# Mutating a nanobody against an MmcQ/YjbR family protein

The nanobody covered a patch of strands and loops on an MmcQ/YjbR family DNA-binding protein. This surface combined lysines and asparagines with aromatic and methionine side chains, offering charges, hydrogen bonds and nonpolar contact.

Target sequence: MDYSAVREHALGLPETREDFPFGPEARVFKVANKMFGLLSFTEWNGHTGVGRLNLKCNPTEALMLRDLFAAVIPGYHMNKTHWNSVMLDGTVPAPEIARMIDRSYGLVVKSLPRATRRGMELRWGEAALYR

Starting nanobody: EVQLLESGGGLVQPGGSLRLSCAASGRADSLEMVGWFRQAPGKGREFVATINLKSGSTYYGDSVKGRFTISRDNSKNTAYLQMNSLRAEDTAVYYCAAVTFDIDEYYSSKWYEYWGQGTQVTVSS

The two are predicted to dock like this:
């Protein structure tokens, strides 16, 4: 998955909005005003203009993904226990990136205040939120 | 959208105390960290303190550690900065800042999403 495909996948999730609170080069994906993804460009392995996708992740899964994929590293500028950075260098399979996006989204939705979370569950169903 | 409103700034003598407040409105329930930065004339923004709203963990800049205390009241969506033993070098505009995720580099103003307009603190004999 490239930068454009990541953006389209994230924006396809229920009630997702994008924002640029850190300027035009850092694209933030939010649900109920909470960040679940940050998409930017970086230098990686001697190449400029490589997409970097920061995602929330369960701590155990975060460590496992870093072990499996060289392009998955501790979250850049974020809490490294709960966030990974995924380099969009072509080495991580598209289905894995899509799953990581869906799981980050689901973790953030589960963390929402009860009334907000239950409202979303009623509107969309749990299967659409917690893929 | 979140709005931050600072209050409690003013003029105080050295050795005195002030308490700053930062009230969050709008989607304040989306915030994970709230902190304070300050900017003296002709200087860049300096990290003062931040608090994780869920865990209650607090972090302080070296120049204020032991003198300033950050706290929160989640039921009021408000963070507080208690400033004791104030010195002339504490004179600055104090800005409240907030973010919707847990920052590793909490001392860097770059990663805070929302900012107040600032409140002036002046420490003068």
């Amino acid at each position: 998955m490239d930068y454009s495909a990541v953006r389209e996948h994230a924006l396809g999730l229920p009630e997702t909005r994008e924002d640029f609170p850190f300027g035009p080069e850092a694209r933030v994906f939010k649900v109920a005003n909470k960040m679940f993804g940050l998409l930017s460009f970086t230098e990686w392995n001697g190449h400029t203009g490589v997409g970097r996708l920061n995602l929330k992740c369960n701590p155990t899964e975060a460590l496992m993904l870093r072990d499996l994929f060289a392009a998955v590293i501790p979250g850049y500028h974020m809490n490294k226990t709960h966030w990974n950075s995924v380099m969009l260098d072509g080495t991580v399979p598209a289905p894995e990136i899509a799953r990581m996006i869906d799981r980050s989204y689901g973790l953030v939705v589960k963390s929402l205040p009860r009334a907000t979370r239950r409202g979303m569950e009623l509107r969309w169903g749990e299967a659409a939120l917690y893929r | 959208e979140v709005q931050l409103l600072e209050s409690g700034g003013g003029l105080v003598q050295p050795g005195g105390s002030l308490r700053l407040s930062c009230a969050a409105s709008g989607r304040a329930d989306s915030l994970e960290m709230v902190g304070w930065f300050r900017q003296a004339p002709g200087k860049g923004r300096e990290f003062v303190a931040t608090i994780n709203l869920k865990s209650g963990s607090t972090y302080y800049g070296d120049s204020v550690k032991g003198r300033f205390t950050i706290s929160r009241d989640n039921s009021k969506n408000t963070a507080y900065l208690q400033m004791n033993s104030l010195r002339a070098e504490d004179t600055a505009v104090y800005y409240c800042a907030a973010v919707t995720f847990d920052i590793d580099e909490y001392y860097s103003s770059k990663w805070y999403e929302y900012w107040g307009q600032g409140t002036q603190v002046t420490v003068s004999s």

All structures and binding changes here were computed, and none was observed experimentally. Numbering runs sequentially along each chain and follows no antibody scheme. Every mutation was in the nanobody, and each mutant was compared with its parent, the best design up to that point.

## T100S

The T100S mutant, modelled with the target, was seemingly a weaker binder. In CDR3, threonine and serine alike only grazed target K30, N33, K34 and M35. Binder E32 gained contact with target K34, while binder W111 lost its hydrogen bond to target H77. The missing methyl group may have helped shape the loop.

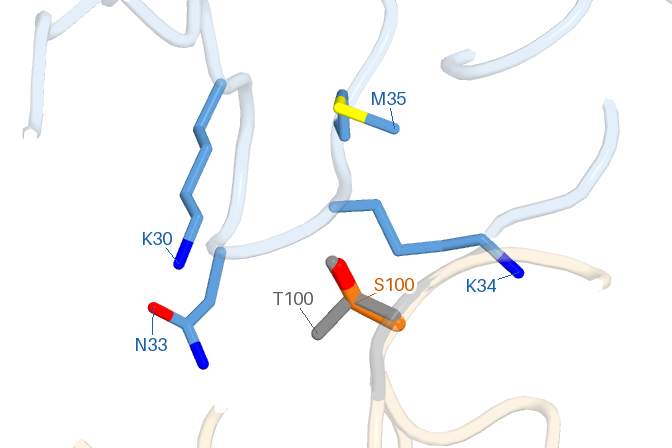
T100S near target K30, N33, K34 and M35, with the old side chain gray, the new one orange and target residues blue. Each close-up shows one of several predicted models, with close polar atoms joined by dashes; the description keeps to bonds found in a majority of the models.

## F101W

The predicted effect of F101W on binding was negative. Like phenylalanine, tryptophan at this CDR3 position lay against target F22, M35 and M78. However, binder E105 and W111 each lost an interaction with target H77, suggesting that the larger ring displaced its neighbours.

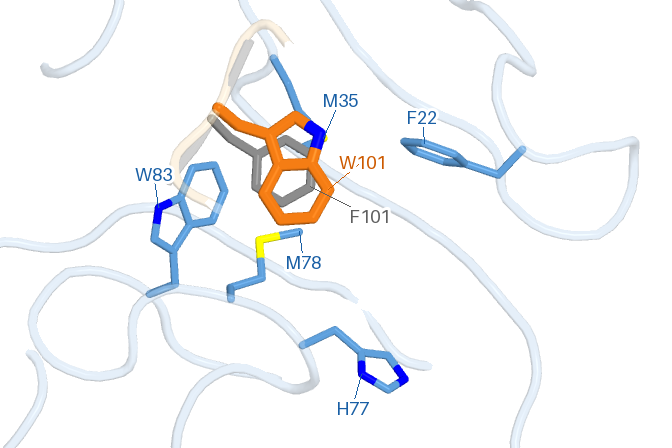
F101W with target F22, M35, H77, M78 and W83.

## S30L + E105S

Together, S30L + E105S decreased the computed affinity. In CDR1, leucine touched target N33 and P113 but lacked serine's hydrogen bond to N33, and binder R27 lost hold of target A32 and N33. In CDR3, S105 kept glutamate's interactions with target H77 and added a backbone hydrogen bond. The losses clustered in CDR1, although neither mutation was isolated.

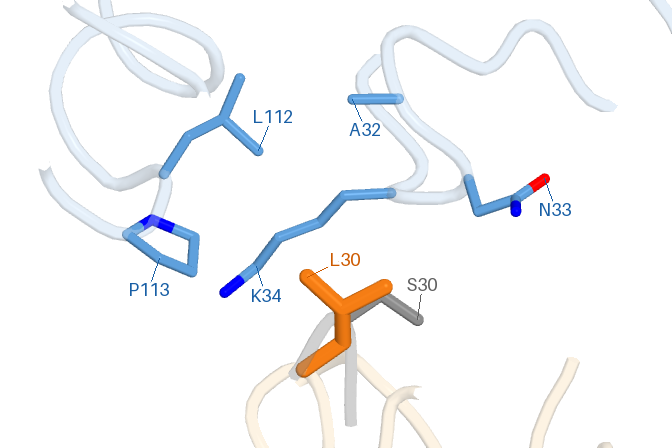
S30L with target A32, N33, K34, L112 and P113.

## D29E

For D29E, predicted binding was steady. Either acid at this CDR1 position rested against target P113, so the extra length apparently mattered little. The parent was retained.

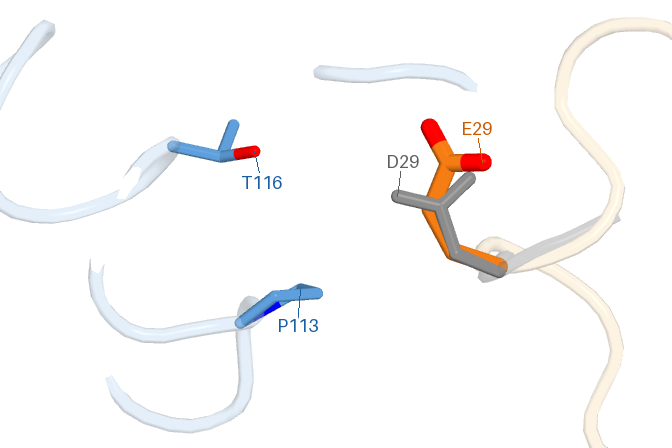
D29E with target P113 and T116.

## D104T

Applied to the parent, D104T disfavored binding in the model. Threonine kept this CDR3 position's backbone hydrogen bond to target H77 and its contact with M78, but could not replace the salt bridge to K80. That lost charge pairing was a likely cause, although binder R27 and W111 also lost hydrogen bonds.

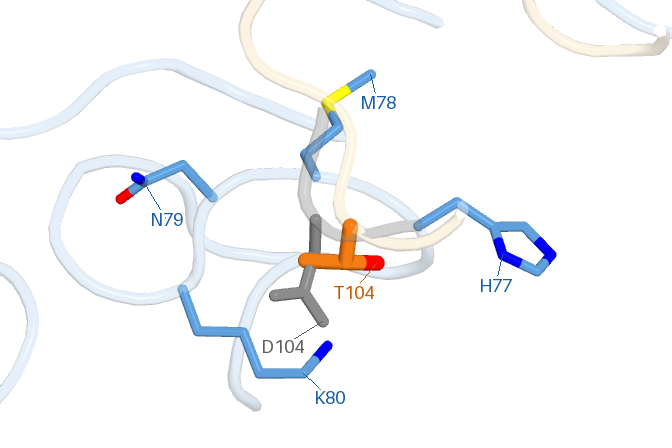
D104T with target H77, M78, N79 and K80.

## S30D + E32W

S30D + E32W shifted predicted binding sharply downward. In the parent's CDR1, S30 hydrogen-bonded to target N33 and E32 formed a salt bridge with target K34. The mutant could not be placed reliably on the target, so its contacts were unknown. Replacing an acid with a bulky ring beside a lysine was plausibly costly, but either mutation could have contributed.

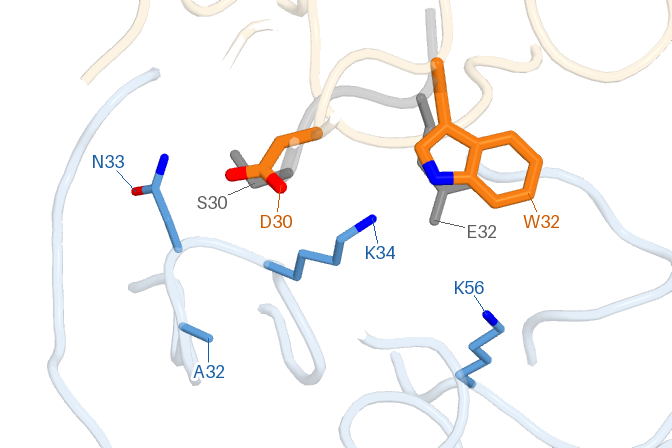
S30D + E32W with target A32, N33, K34 and K56.

## E105G

The modelled E105G mutant seemed no different as a binder, and the parent stayed. Glycine gave up glutamate's hydrogen bond and nearly all contact with target H77, and binder W111 also lost its bond to that histidine. These interactions were apparently dispensable.

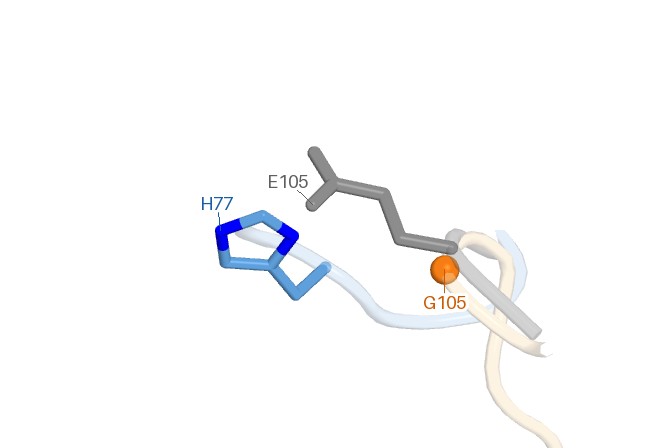
E105G with target H77.

## D102N + D104A

The computed effect of D102N + D104A was strongly negative. In the parent's CDR3, D102 hydrogen-bonded to target N79 through backbone and side chain, while D104 paired with target K80. With both charges removed, the model found no trustworthy arrangement of the complex. The acids probably anchored the loop, though their shares could not be separated here.

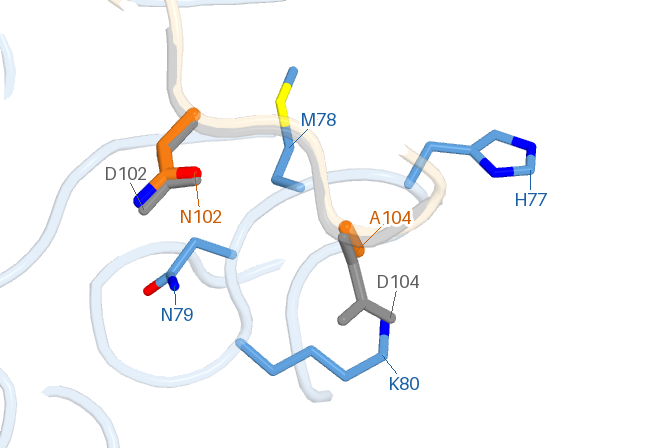
D102N + D104A with target H77, M78, N79 and K80.

## I103T

Within the nanobody, I103T increased the predicted affinity. Isoleucine in CDR3 had only brushed target H77 and N79, whereas threonine hydrogen-bonded to the H77 backbone. Binder D104 and W111 lost hydrogen bonds to H77, and binder Y114 lost one to target K30. A small polar residue seemingly suited this spot well enough to offset those losses, and the mutant became the parent.

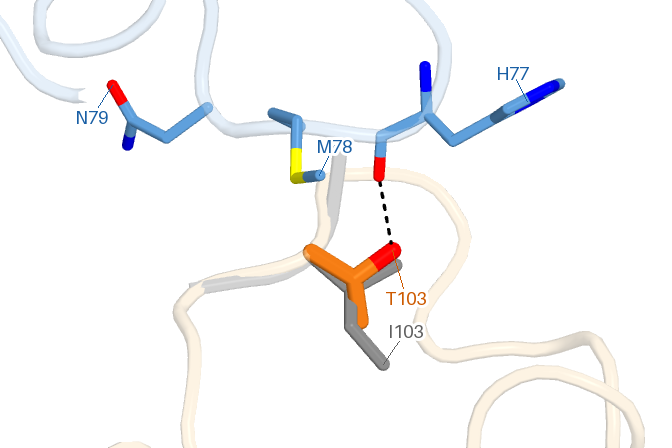
I103T with target H77, M78 and N79.

## S30V

For S30V, computed binding was lower. Valine touched target N33 and K34 but had no hydroxyl to bond with N33. Binder T100 and F101 gained contacts, while binder R27 and Y114 lost hydrogen bonds to target A32 and N33, respectively. The branched side chain may have crowded this loop of the target.

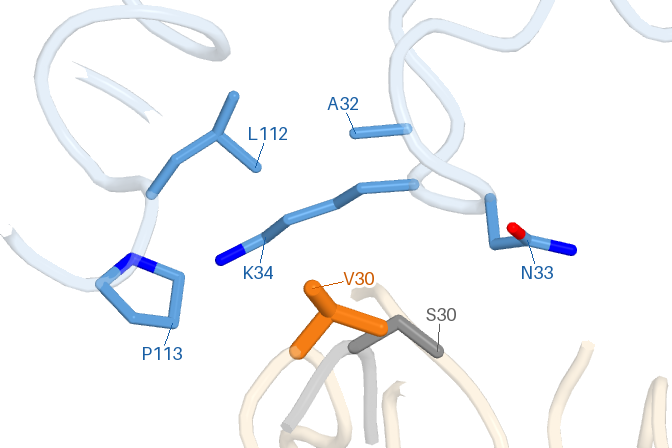
S30V with target A32, N33, K34, L112 and P113.

## D102Y

D102Y strongly disfavored binding in the model. Tyrosine kept the backbone hydrogen bond to target N79 but lost the side-chain one. Binder D104 also exchanged its K80 salt bridge and M78 contact for hydrogen bonds to target N79 and the K80 backbone. The large neutral ring thus appeared to disrupt both acidic positions.

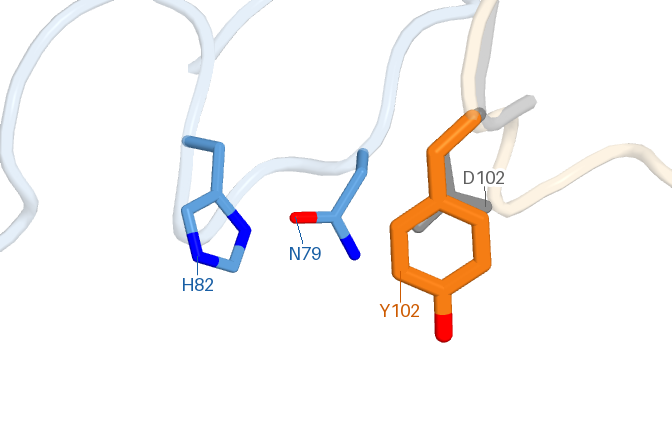
D102Y with target N79 and H82.

## S30V + V99K

Placed in the parent, S30V + V99K shifted predicted binding unfavorably. Valine again replaced the hydrogen bond to target N33 with nonpolar contact, this time reaching P113 as well as K34. At CDR3 position 99, neither valine nor lysine engaged the target consistently. Despite a new salt bridge from binder E32 to target K56, adding V99K did not rescue S30V.

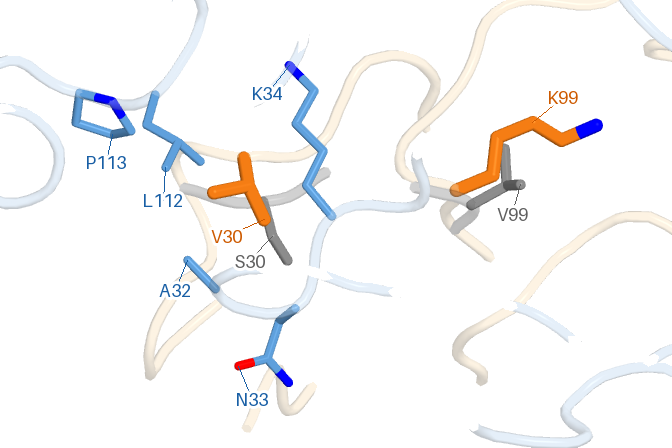
S30V + V99K with target A32, N33, K34, L112 and P113.

## D102T

The modelled D102T mutant was seemingly a far weaker binder. Threonine left target N79 altogether and made backbone hydrogen bonds with target N33 and M35, while binder D104 lost its K80 salt bridge. Since both a small and a large replacement fared badly, aspartate itself probably held CDR3 in position.

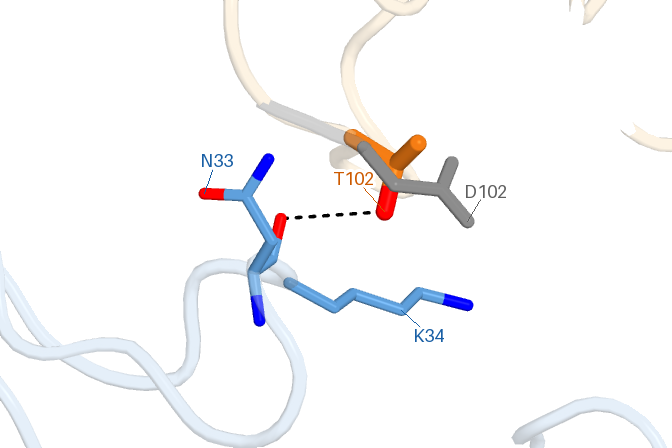
D102T with target N33 and K34, the old binder laid onto the new pose.

## S30T

The predicted effect of S30T was negative. Threonine preserved the hydrogen bond to target N33, but its close contact moved from N33 to K34. Keeping the hydroxyl was therefore insufficient, which suggested that added bulk was the difficulty at position 30.

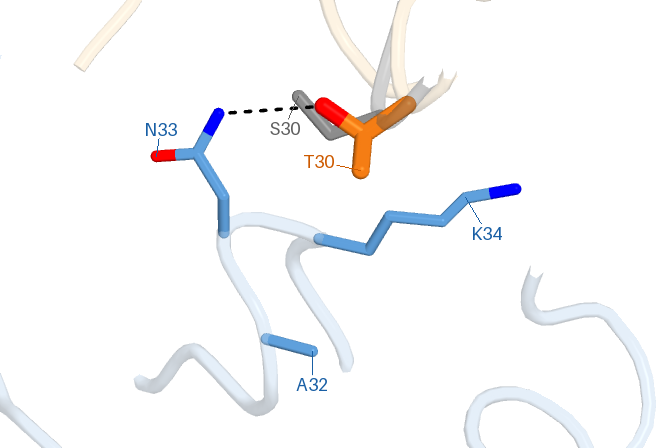
S30T with target A32, N33 and K34.

## E32D + N52D

Together, E32D + N52D increased the computed affinity. The shorter D32 kept the salt bridge to target K34 with less surface contact. In CDR2, neither asparagine nor aspartate at position 52 touched the target consistently. Elsewhere, binder F101 reached target W83, and binder D102 gained hydrogen bonds to target H82 and W83. Both mutations were carried forward.

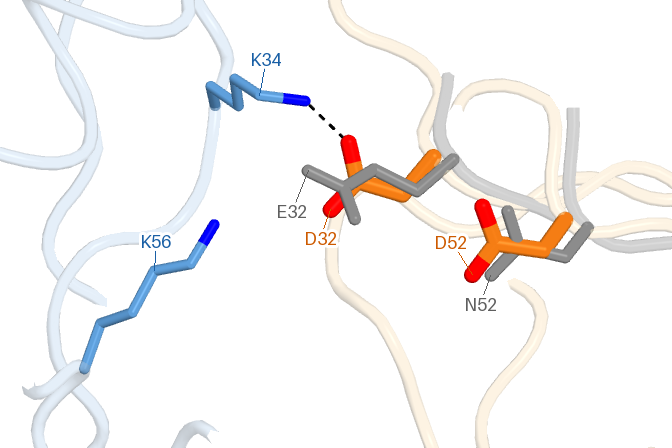
E32D + N52D with target K34 and K56.

## F101N

For F101N, predicted binding was lower. Phenylalanine had nestled among target F22, M35, M78 and W83, whereas asparagine reached only M35. New hydrogen bonds from binder S30 and Y114 did not compensate. Taken with F101W, this suggested a nonpolar pocket sized for phenylalanine.

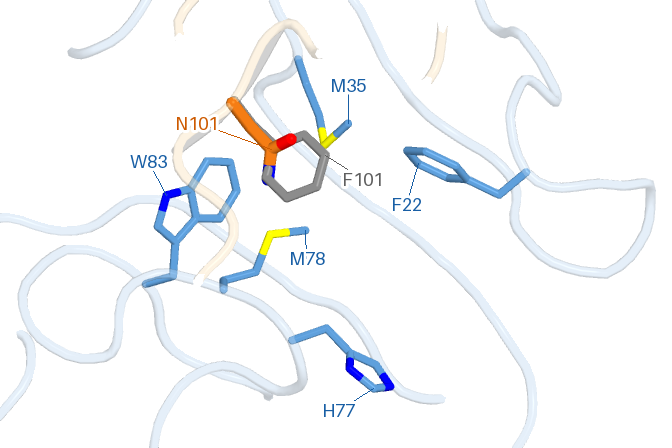
F101N with target F22, M35, H77, M78 and W83.

## D32E

Applied to the parent, D32E was about neutral for modelled binding, so D32 stayed. Glutamate kept the salt bridge to target K34 and restored close contact with it. Because this reversion left N52D in place, it pointed to N52D as the source of the pair's gain. Direct contacts did not explain that gain, though extra negative charge may have complemented the target's lysines.

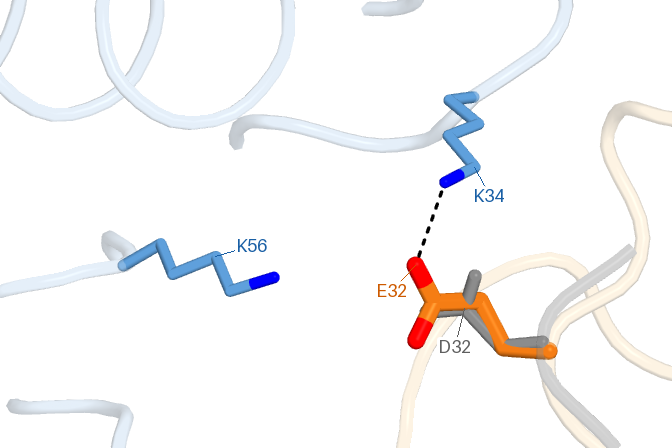
D32E with target K34 and K56.

## S30G

Placed in the parent, S30G shifted predicted binding favorably and was kept. Glycine surrendered the hydrogen bond to target N33 and only skimmed A32, N33 and K34. Binder R27 let go of target A32 and formed a backbone hydrogen bond to N33. Every mutant with a larger residue at position 30 had fared worse, so extra room or backbone freedom probably outweighed the hydroxyl.

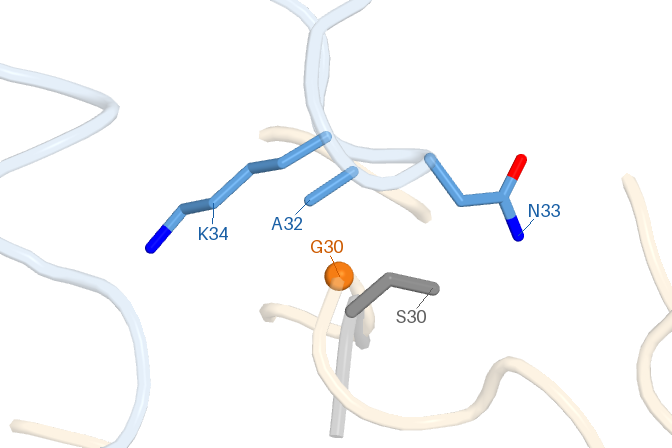
S30G with target A32, N33 and K34.

## The resulting design

The best design carried S30G + E32D + N52D + I103T. It was predicted to bind far better than the starting nanobody, with a confidently modelled interface.

Final nanobody: EVQLLESGGGLVQPGGSLRLSCAASGRADGLDMVGWFRQAPGKGREFVATIDLKSGSTYYGDSVKGRFTISRDNSKNTAYLQMNSLRAEDTAVYYCAAVTFDTDEYYSSKWYEYWGQGTQVTVSS

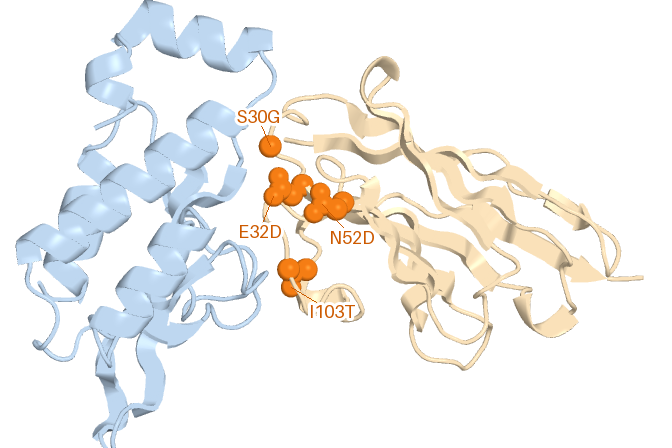
The final complex, with the target pale blue, the nanobody pale orange and side chains that differ from the start as orange spheres.

## What this target wants

The predictions favored an interface centred on CDR3. Binder F101 filled the pocket of target F22, M35, M78 and W83, while D102 bonded to target N79, H82 and W83. Position 103 preferred threonine, whose hydroxyl could reach the target's H77 backbone, and D104 supplied an acid for target K80. Threonine also beat serine at position 100. Binder W111, E113 and Y114 contacted the target around F22, K30 and N33 but were never mutated.

Outside CDR3, the predictions favored glycine at binder position 30, either acid at 32 facing target K34, and probably aspartate at 52. Positions 29 and 105 tolerated glutamate and glycine, respectively. The changes to avoid were added bulk at 30, a larger ring or small polar residue at 101, loss of the charge at 104 and, above all, replacement of D102.